Researcher: The binder covers a patch of a Pseudomonadota aldolase made of loops and neighbouring helices. It is a nanobody, and both chains are numbered sequentially, without an antibody scheme.

Target: MIENHALARIRAGGVALGLGVHHLRTAATGMLAEAAGVDWLFIDAEHGGFSEDQATQVAIAALPTRVTPIVRVCKGALDQAPRVLDNGAMGVVIPHIDTAEEARAVVEACKYPPLGHRSLGGPCAQAGYAALPAGELMAEMNKRLLTIVMIETPQAVENAEAIAAVPGIDCLMIGTSDLTAEMGIPGQIGHERVKAAYAAVIGACRKHGKITGMGGVYDEQNAPVYIGMGARLVLSGSDHALLMGALKARTGFLRSITV

Starting nanobody: QVQLVESGGGSVQAGGSLRLSCVASGDFGSIFTVGWFRQAPGKEREGVAALDLFEDKPYYADSVKGRFTVSLDNAKNTVYLQMNSLKPEDTALYYCAANKDEGGDWVNEKSYNYWGQGTQVTVSA

Backbone model:
């Protein structure tokens, strides 16, 4: 049975640092991330242009590493979630969840009985293709594979406690950029309304024993605030943005050399 | 190190237009955001506009939205602030600032690593 190392780090009181994967469609992605100190992958099949097969191949290749592969499925494509969970993902992210009713539908699709109605897909990579009794396999997968919902609207924030209370939801992840846009203050990630939203979501997660996640906050001013408040499943940036930043710095320097 | 030099300030009557320039030199290639700030006499410095250079995405304060436009000329390492329909309330010392960090809060002056010296804009009634 593959360990969920990101979950283990959070349960030990640490912060799990993730890499947004938009363009790295190679089996090497997990190994590269591990070498860089990353704890989990956010494999983005919503905005990253991944096919389902590409996302699951990256996920399977990461399973032997200490990096936990988590896949974000397309907005409103909940039918994709059990397929990625059958095929190597140690968690799934469902975007745009505003209500407890929507969160319950996510659990129905992503968790095995008695939590939900996910059907058995047979032997899986996360179990090392071991022959386990079905009841044992279902119970272990329900514990190890994370069901994550994104909080990215004022309505979702208002409903955060009701969402966090849903059995089978493991994590509420704040999509900070989209939240600021929905609030009418795009890009103001340190605004007092955003701090209040973090406090509300973190409070709800604490009350119900759930994990708080954070995306879209990487700066020296705000990241310490929100991590200090309780954000634990934390994106560190995306592959294309980090690469572009490093390339711009290097080419800017080399271009400045006088010939 | 990045050096920023603003220009294009001056005096104009209400309803007029000005274009500010921010010319960048040095290690500008690693900059994620260029912001424009202003400080009126006796007031705190406030964010006016910003441009995310990675996504080419502009941000504006509500007080200037629809009147001001921020843009980049990559060939010249120059960021422009086009200011139309100017009001006396726009009178201020205008600063260009640059941020090397992804995901910074564009209105927060503490997010910016490099600052220009400022250029004065005066709008008469």
């Amino acid at each position: 049975m593959i360990e969920n190392h990101a979950l283990a780090r959070i349960r030990a009181g640490g912060v799990a640092l993730g890499l947004g994967v938009h363009h790295l469609r190679t089996a090497a992605t997990g190994m590269l991330a591990e070498a860089a100190g990353v704890d989990w992958l956010f494999i983005d099949a919503e905005h990253g242009g991944f096919s389902e097969d590409q996302a699951t191949q990256v996920a399977i290749a990461a399973l032997p590493t200490r990096v936990t592969p988590i896949v974000r499925v397309c907005k409103g494509a909940l039918d994709q979630a059990p397929r990625v969970l059958d095929n190597g993902a140690m968690g799934v992210v469902i975007p745009h969840i505003d209500t407890a009713e929507e969160a319950r539908a996510v659990v129905e699709a992503c968790k095995y009985p008695p939590l939900g109605h996910r059907s058995l897909g047979g032997p899986c990579a996360q179990a090392g293709y071991a022959a386990l009794p079905a009841g044992e396999l279902m119970a272990e997968m329900n514990k190890r594979l994370l069901t994550i919902v994104m909080i990215e609207t004022p309505q979702a924030v208002e409903n955060a406690e009701a969402i966090a209370a849903v059995p089978g939801i493991d994590c509420l992840m704040i999509g900070t950029s989209d939240l600021t846009a929905e609030m009418g203050i795009p890009g103001q990630i340190g605004h007092e309304r955003v701090k209040a939203a973090y406090a509300a979501v973190i409070g709800a997660c604490r009350k119900h024993g759930k994990i708080t996640g954070m995306g879209g906050v990487y700066d020296e001013q705000n990241a310490p605030v929100y991590i200090g408040m309780g954000a634990r499943l934390v994106l560190s940036g995306s592959d294309h943005a980090l690469l572009m930043g490093a390339l711009k710095a290097r080419t800017g320097f080399l271009r400045s050399i006088t010939v | 190190q990045v050096q920023l030099v603003e220009s294009g300030g001056g005096s104009v009557q209400a309803g007029g237009s000005l274009r500010l320039s921010c010319v960048a030199s040095g290690d500008f290639g690693s900059i994620f955001t260029v912001g424009w700030f202003r400080q009126a006499p006796g007031k705190e410095r406030e964010g006016v506009a910003a441009l995310d250079l990675f996504e080419d995405k502009p941000y504006y304060a509500d007080s200037v939205k629809g009147r001001f436009t921020v843009s980049l000329d990559n060939a010249k390492n120059t960021v422009y602030l086009q200011m139309n329909s100017l009001k006396p309330e726009d009178t201020a010392l205008y600063y260009c600032a640059a941020n090397k960090d992804e995901g910074g809060d564009w209105v927060n002056e503490k997010s910016y690593n490099y600052w220009g010296q400022g250029t004065q804009v005066t709008v008469s009634a």

How do they meet?

Modeller: The binder's CDR1 and CDR2 lie along the target's H240 to A249 helix, with CDR2 also reaching P186 and G187. CDR3 spans the loops around target Q188 and Y218. All structures, and all verdicts on whether binding rises, falls or holds, are computed rather than measured.

Researcher: What does G104Q do in CDR3?

Modeller: The modelled interface improves, making this the running best. Glycine only grazes the target, whereas glutamine rests against target D219. Binder G103 gains backbone hydrogen bonds with target Y218 and D219, and binder D101 loses its close approach to the like-charged target E220. A reseated loop may matter as much as the side chain.

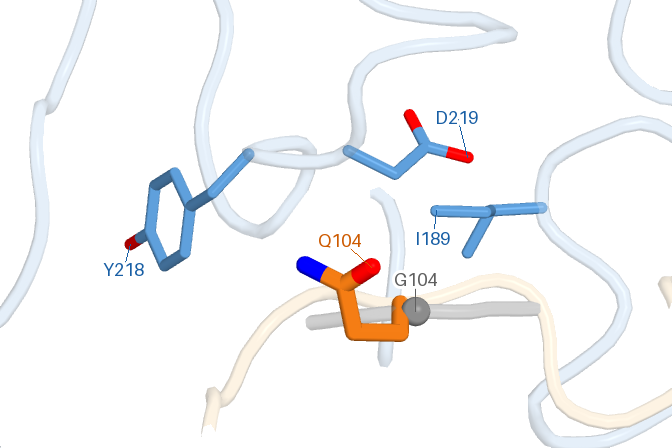
G104Q near target I189, Y218 and D219, with the old side chain gray, the new one orange and target residues blue. The close-ups each come from a single predicted structure, whose polar contacts are dashed; the discussion ignores those that don't recur across predictions.

Researcher: And F32N in CDR1, combined as F32N/Q104D?

Modeller: The pair comes out behind in the prediction. Binder position 32 goes from a faint contact to nothing steady, while D104 leaves target D219 and the backbone bonds of binder G103 vanish. Repulsion between the aspartates is plausible, though neither substitution is isolated.

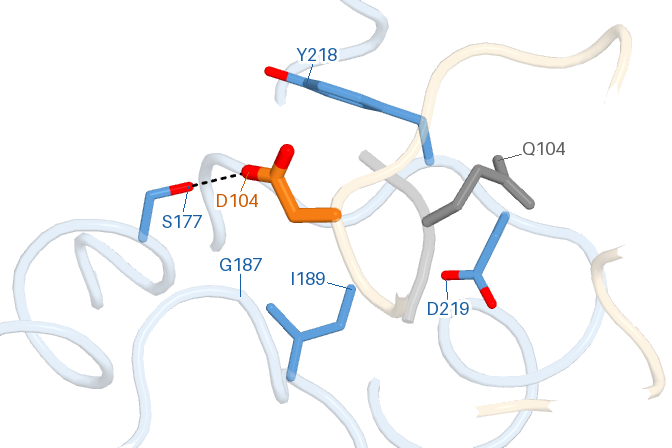
Q104D with target G187, I189, Y218 and D219.

Researcher: What about Y59W in CDR2?

Modeller: It is strongly disfavored by the calculation. The tyrosine lies against target P186 and G187, and with tryptophan the binder cannot be placed reliably. The larger ring may not fit against that loop.

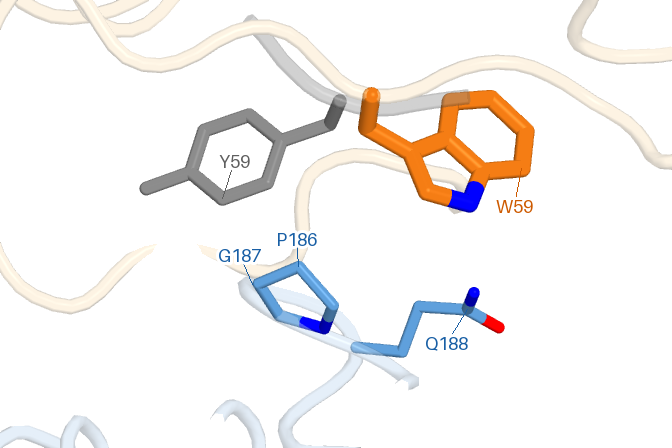
Y59W beside target P186, G187 and Q188.

Researcher: How does E102F/V107I fare in CDR3?

Modeller: It comes out ahead in the prediction and becomes the running best. Glutamate touches target Y218 and hydrogen-bonds to the S238 backbone; phenylalanine reaches Y218, G237, A241 and L242, a largely nonpolar site that should suit a ring. Binder I107 keeps valine's contact with target Q188. The G103 bonds go, but the backbones of binder G29 and I31 now bond to target K248. The substitutions share the credit.

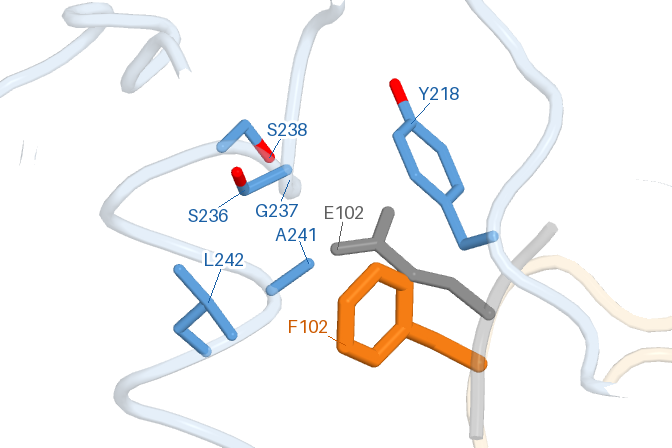
E102F among target Y218, G237, S238, A241 and L242.

Researcher: What happens with F32M/F102Y/D105T/S111L, across CDR1 and CDR3?

Modeller: The modelled interface deteriorates sharply, leaving no trustworthy placement. Binder F32 and F102 both lie against the target helix in the running best, and D105 hydrogen-bonds to target N222 and the G190 backbone, while S111 merely brushes Q221. Shortening D105 or adding a hydroxyl at 102 could be costly, but the effects cannot be separated.

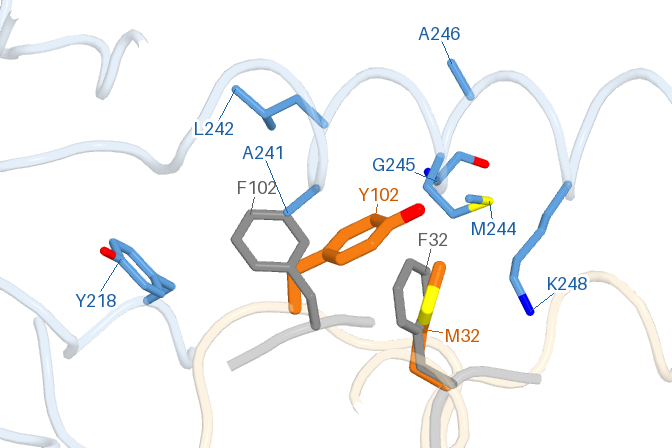
F102Y and F32M laid onto the earlier design's pose, near target Y218, L242, M244 and K248.

Researcher: And W106V in CDR3?

Modeller: The calculation disfavors it heavily and finds no dependable arrangement. Tryptophan covers target G187 and Q188 and hydrogen-bonds to the P186 backbone. Valine has neither the broad ring nor a side-chain donor, which probably explains the loss.

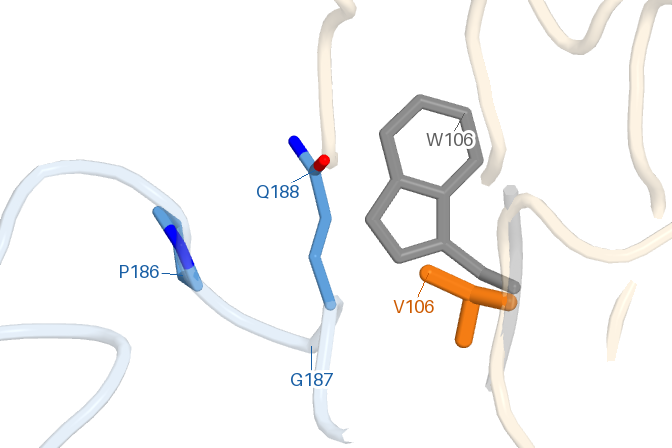
W106V at target P186, G187 and Q188.

Researcher: What of F32M/F54I/N99S/Q104A, touching all three CDRs?

Modeller: This step is favored by the calculation and is the new running best. Binder M32 keeps target G245 but gives up M244 and K248. Binder I54 retains target A241 and M244, trading H240 for K248. Position 99 has no steady contact either way, and A104 only skims target D219.

Binder D101 now settles against D219 and hydrogen-bonds to the target's E220 backbone despite the like charges, while the CDR1 bonds to K248 disappear. No single substitution can be credited, though glutamine at 104 is evidently dispensable here.

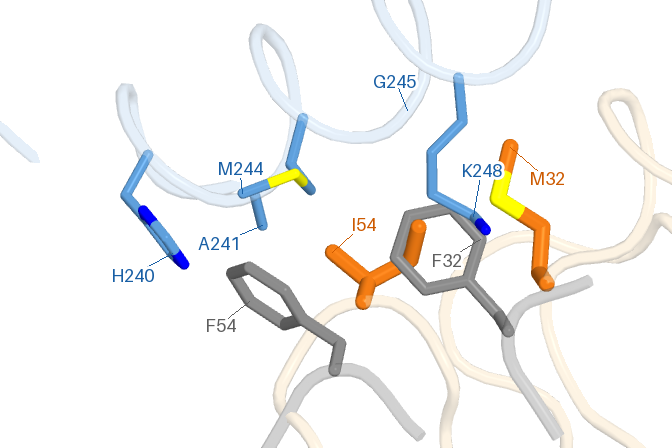
F54I and F32M along target H240, A241, M244, G245 and K248.

Researcher: How about G29D/Y59M/F102A/S111L, also spread over the CDRs?

Modeller: It falls far behind in the prediction, with no credible docking. Binder G29 has a backbone hydrogen bond with target A249 in the running best, and S111 is peripheral. Removing the rings at 59 and 102 strips material from separate target patches, a likely but unproven cause.

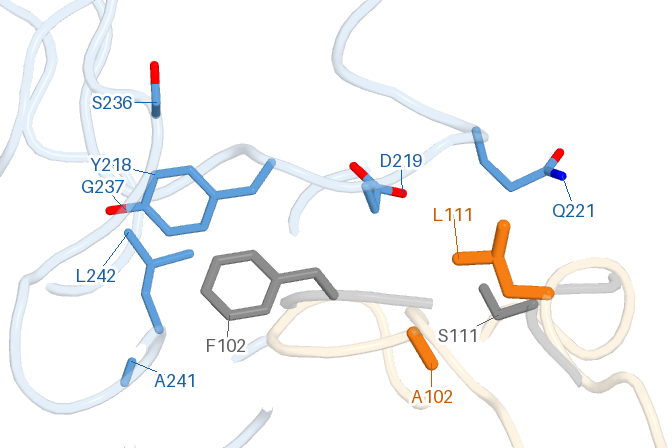
F102A and S111L laid onto the earlier design's pose, near target Y218, Q221, A241 and L242.

Researcher: What does I107L do in CDR3?

Modeller: The modelled interface deteriorates. Both side chains lie against target Q188, so the contacts do not explain why.

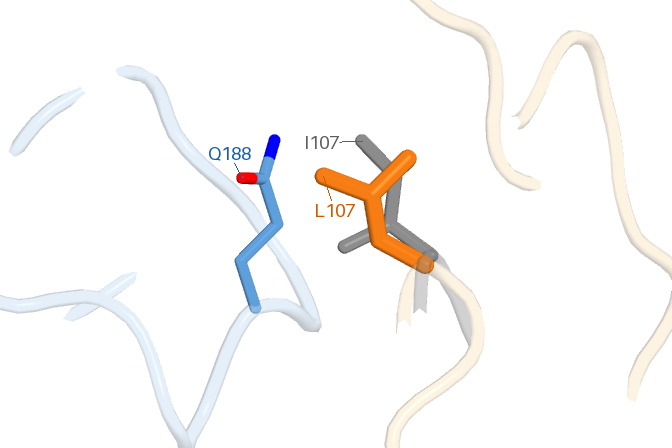
I107L next to target Q188.

Researcher: And G29N/I54Y/F102K/K110L, across the three loops?

Modeller: That is strongly disfavored by the calculation. Binder N29 touches target G252 instead of bonding with A249. Binder Y54 only grazes target A241, and K102 only grazes Y218, so both nonpolar contact patches largely disappear. Position 110 stays marginal, and binder D101 loses its hold on the target. Lysine's charge seems ill suited to the site, though it is not tested alone.

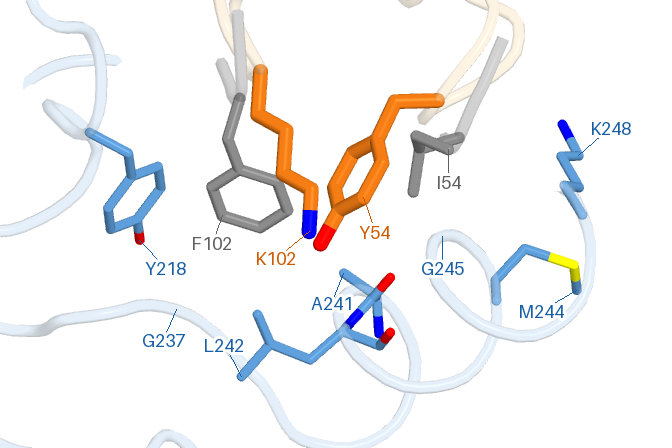
F102K and I54Y with target Y218, A241, L242, M244 and K248.

Researcher: What about F102I alone?

Modeller: It comes out behind in the prediction. Isoleucine makes only light contact with target Y218, D219 and L242, losing phenylalanine's close fit and the backbone bond with D219. Hydrophobicity alone seems insufficient; the ring's reach and flatness probably matter.

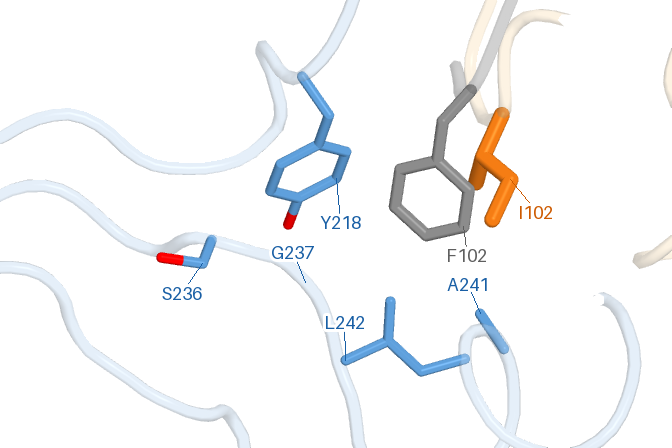
F102I facing target Y218, G237, A241 and L242.

Researcher: And its CDR3 neighbour, G103F?

Modeller: The modelled interface deteriorates severely, and the binder's position becomes uncertain. Glycine barely reaches target I189 and D219, so lost contact is an unlikely cause. The loop may need glycine's flexibility or lack room for a ring.

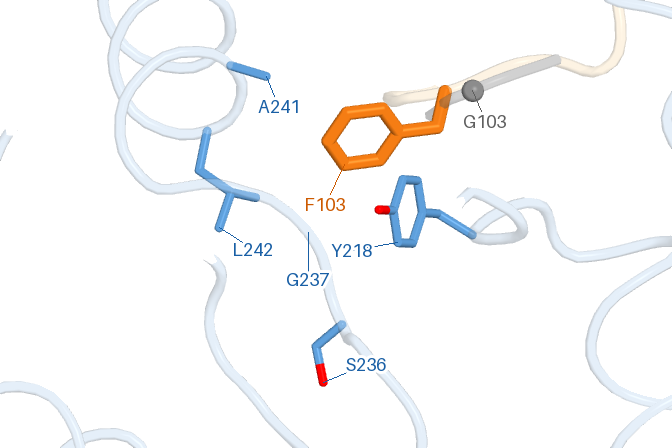
G103F with target Y218, S236, G237, A241 and L242.

Researcher: How does I31L/F102M/G103L/D105T do, in CDR1 and CDR3?

Modeller: It ends up well behind in the prediction, without a reliable placement. Binder I31 has only a faint contact with target K248 to lose. The other substitutions remove the ring at 102, add bulk at 103 and replace the aspartate that bonds to target G190 and N222. Any of these could contribute.

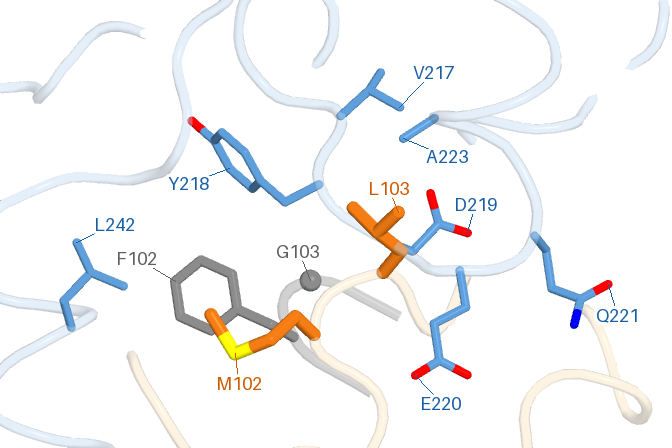
F102M and G103L laid onto the earlier design's pose, near target Y218, D219, E220 and L242.

Researcher: What about G29W/D101Y, in the same loops?

Modeller: The calculation disfavors it by a wide margin. Binder W29 spreads over target A249, G252 and F253 but loses the backbone bond. Binder Y101 still touches target E220, yet loses its hydrogen bond there and the D219 contact. Binder I54 also leaves target K248. Added surface and a removed negative charge apparently do not compensate.

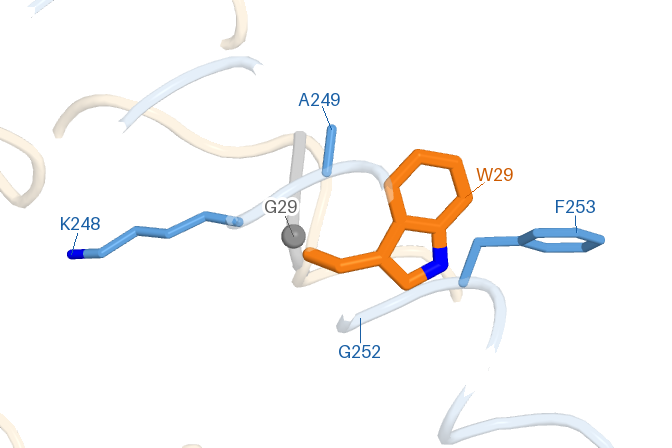
G29W against target K248, A249, G252 and F253.

Researcher: And G29A/I54F/D101E/F102E, across all three CDRs?

Modeller: The modelled interface deteriorates greatly. Binder A29 loses the bond with target A249, while F54 regains its original contacts with H240, A241 and M244. Binder E101 keeps the bond to the target's E220 backbone, but E102 only skims the site phenylalanine fills. The losses at 29 and 102 are plausible causes, neither isolated.

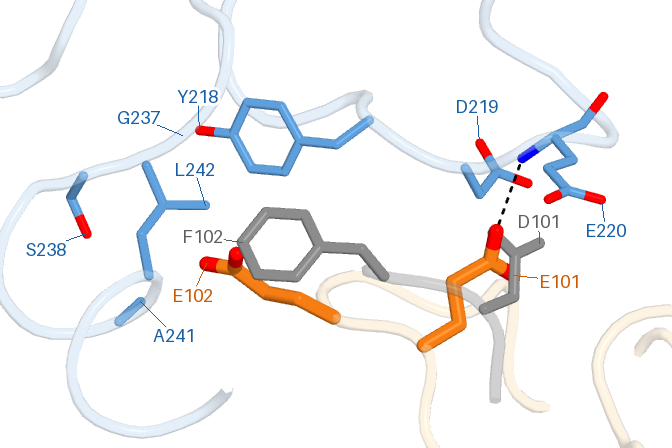
D101E and F102E near target Y218, D219, E220, A241 and L242.

Researcher: Which design is best overall?

Modeller: The one carrying F32M/F54I/N99S/E102F/G104A/V107I relative to the start. It comes out far ahead in the prediction, with a confidently modelled interface.

Final nanobody: QVQLVESGGGSVQAGGSLRLSCVASGDFGSIMTVGWFRQAPGKEREGVAALDLIEDKPYYADSVKGRFTVSLDNAKNTVYLQMNSLKPEDTALYYCAASKDFGADWINEKSYNYWGQGTQVTVSA

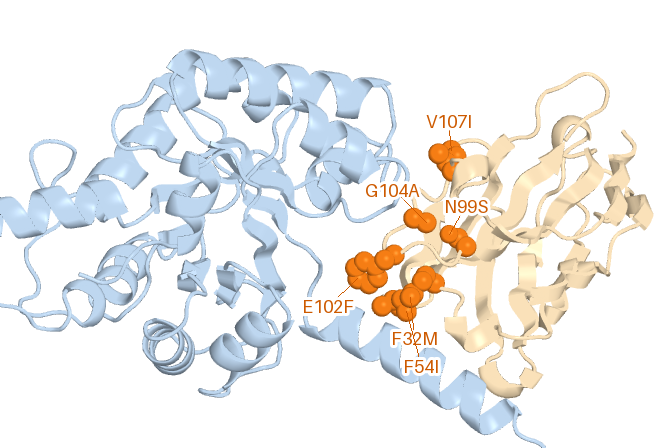
The final complex, with the target pale blue, the binder pale orange and side chains that differ from the start as orange spheres.

Researcher: So what does this target want from a binder?

Modeller: The predictions favor phenylalanine at binder 102, against target Y218, G237, A241 and L242, and the aromatics Y59 and W106 over the target's P186 to Q188 loop. They prefer isoleucine to leucine at binder 107 and favor keeping glycine at 103. Single substitutions support each of these.

On weaker evidence from combined substitutions, they favor nonpolar M32 and I54 along the target helix, glycine at binder 29 for its backbone bond with target A249, and aspartates at binder 101 and 105 for hydrogen bonds to target E220, G190 and N222. They argue against a larger ring at 59, a small residue at 106, bulk at 103 and, less certainly, charge at 102 or an acid at 104.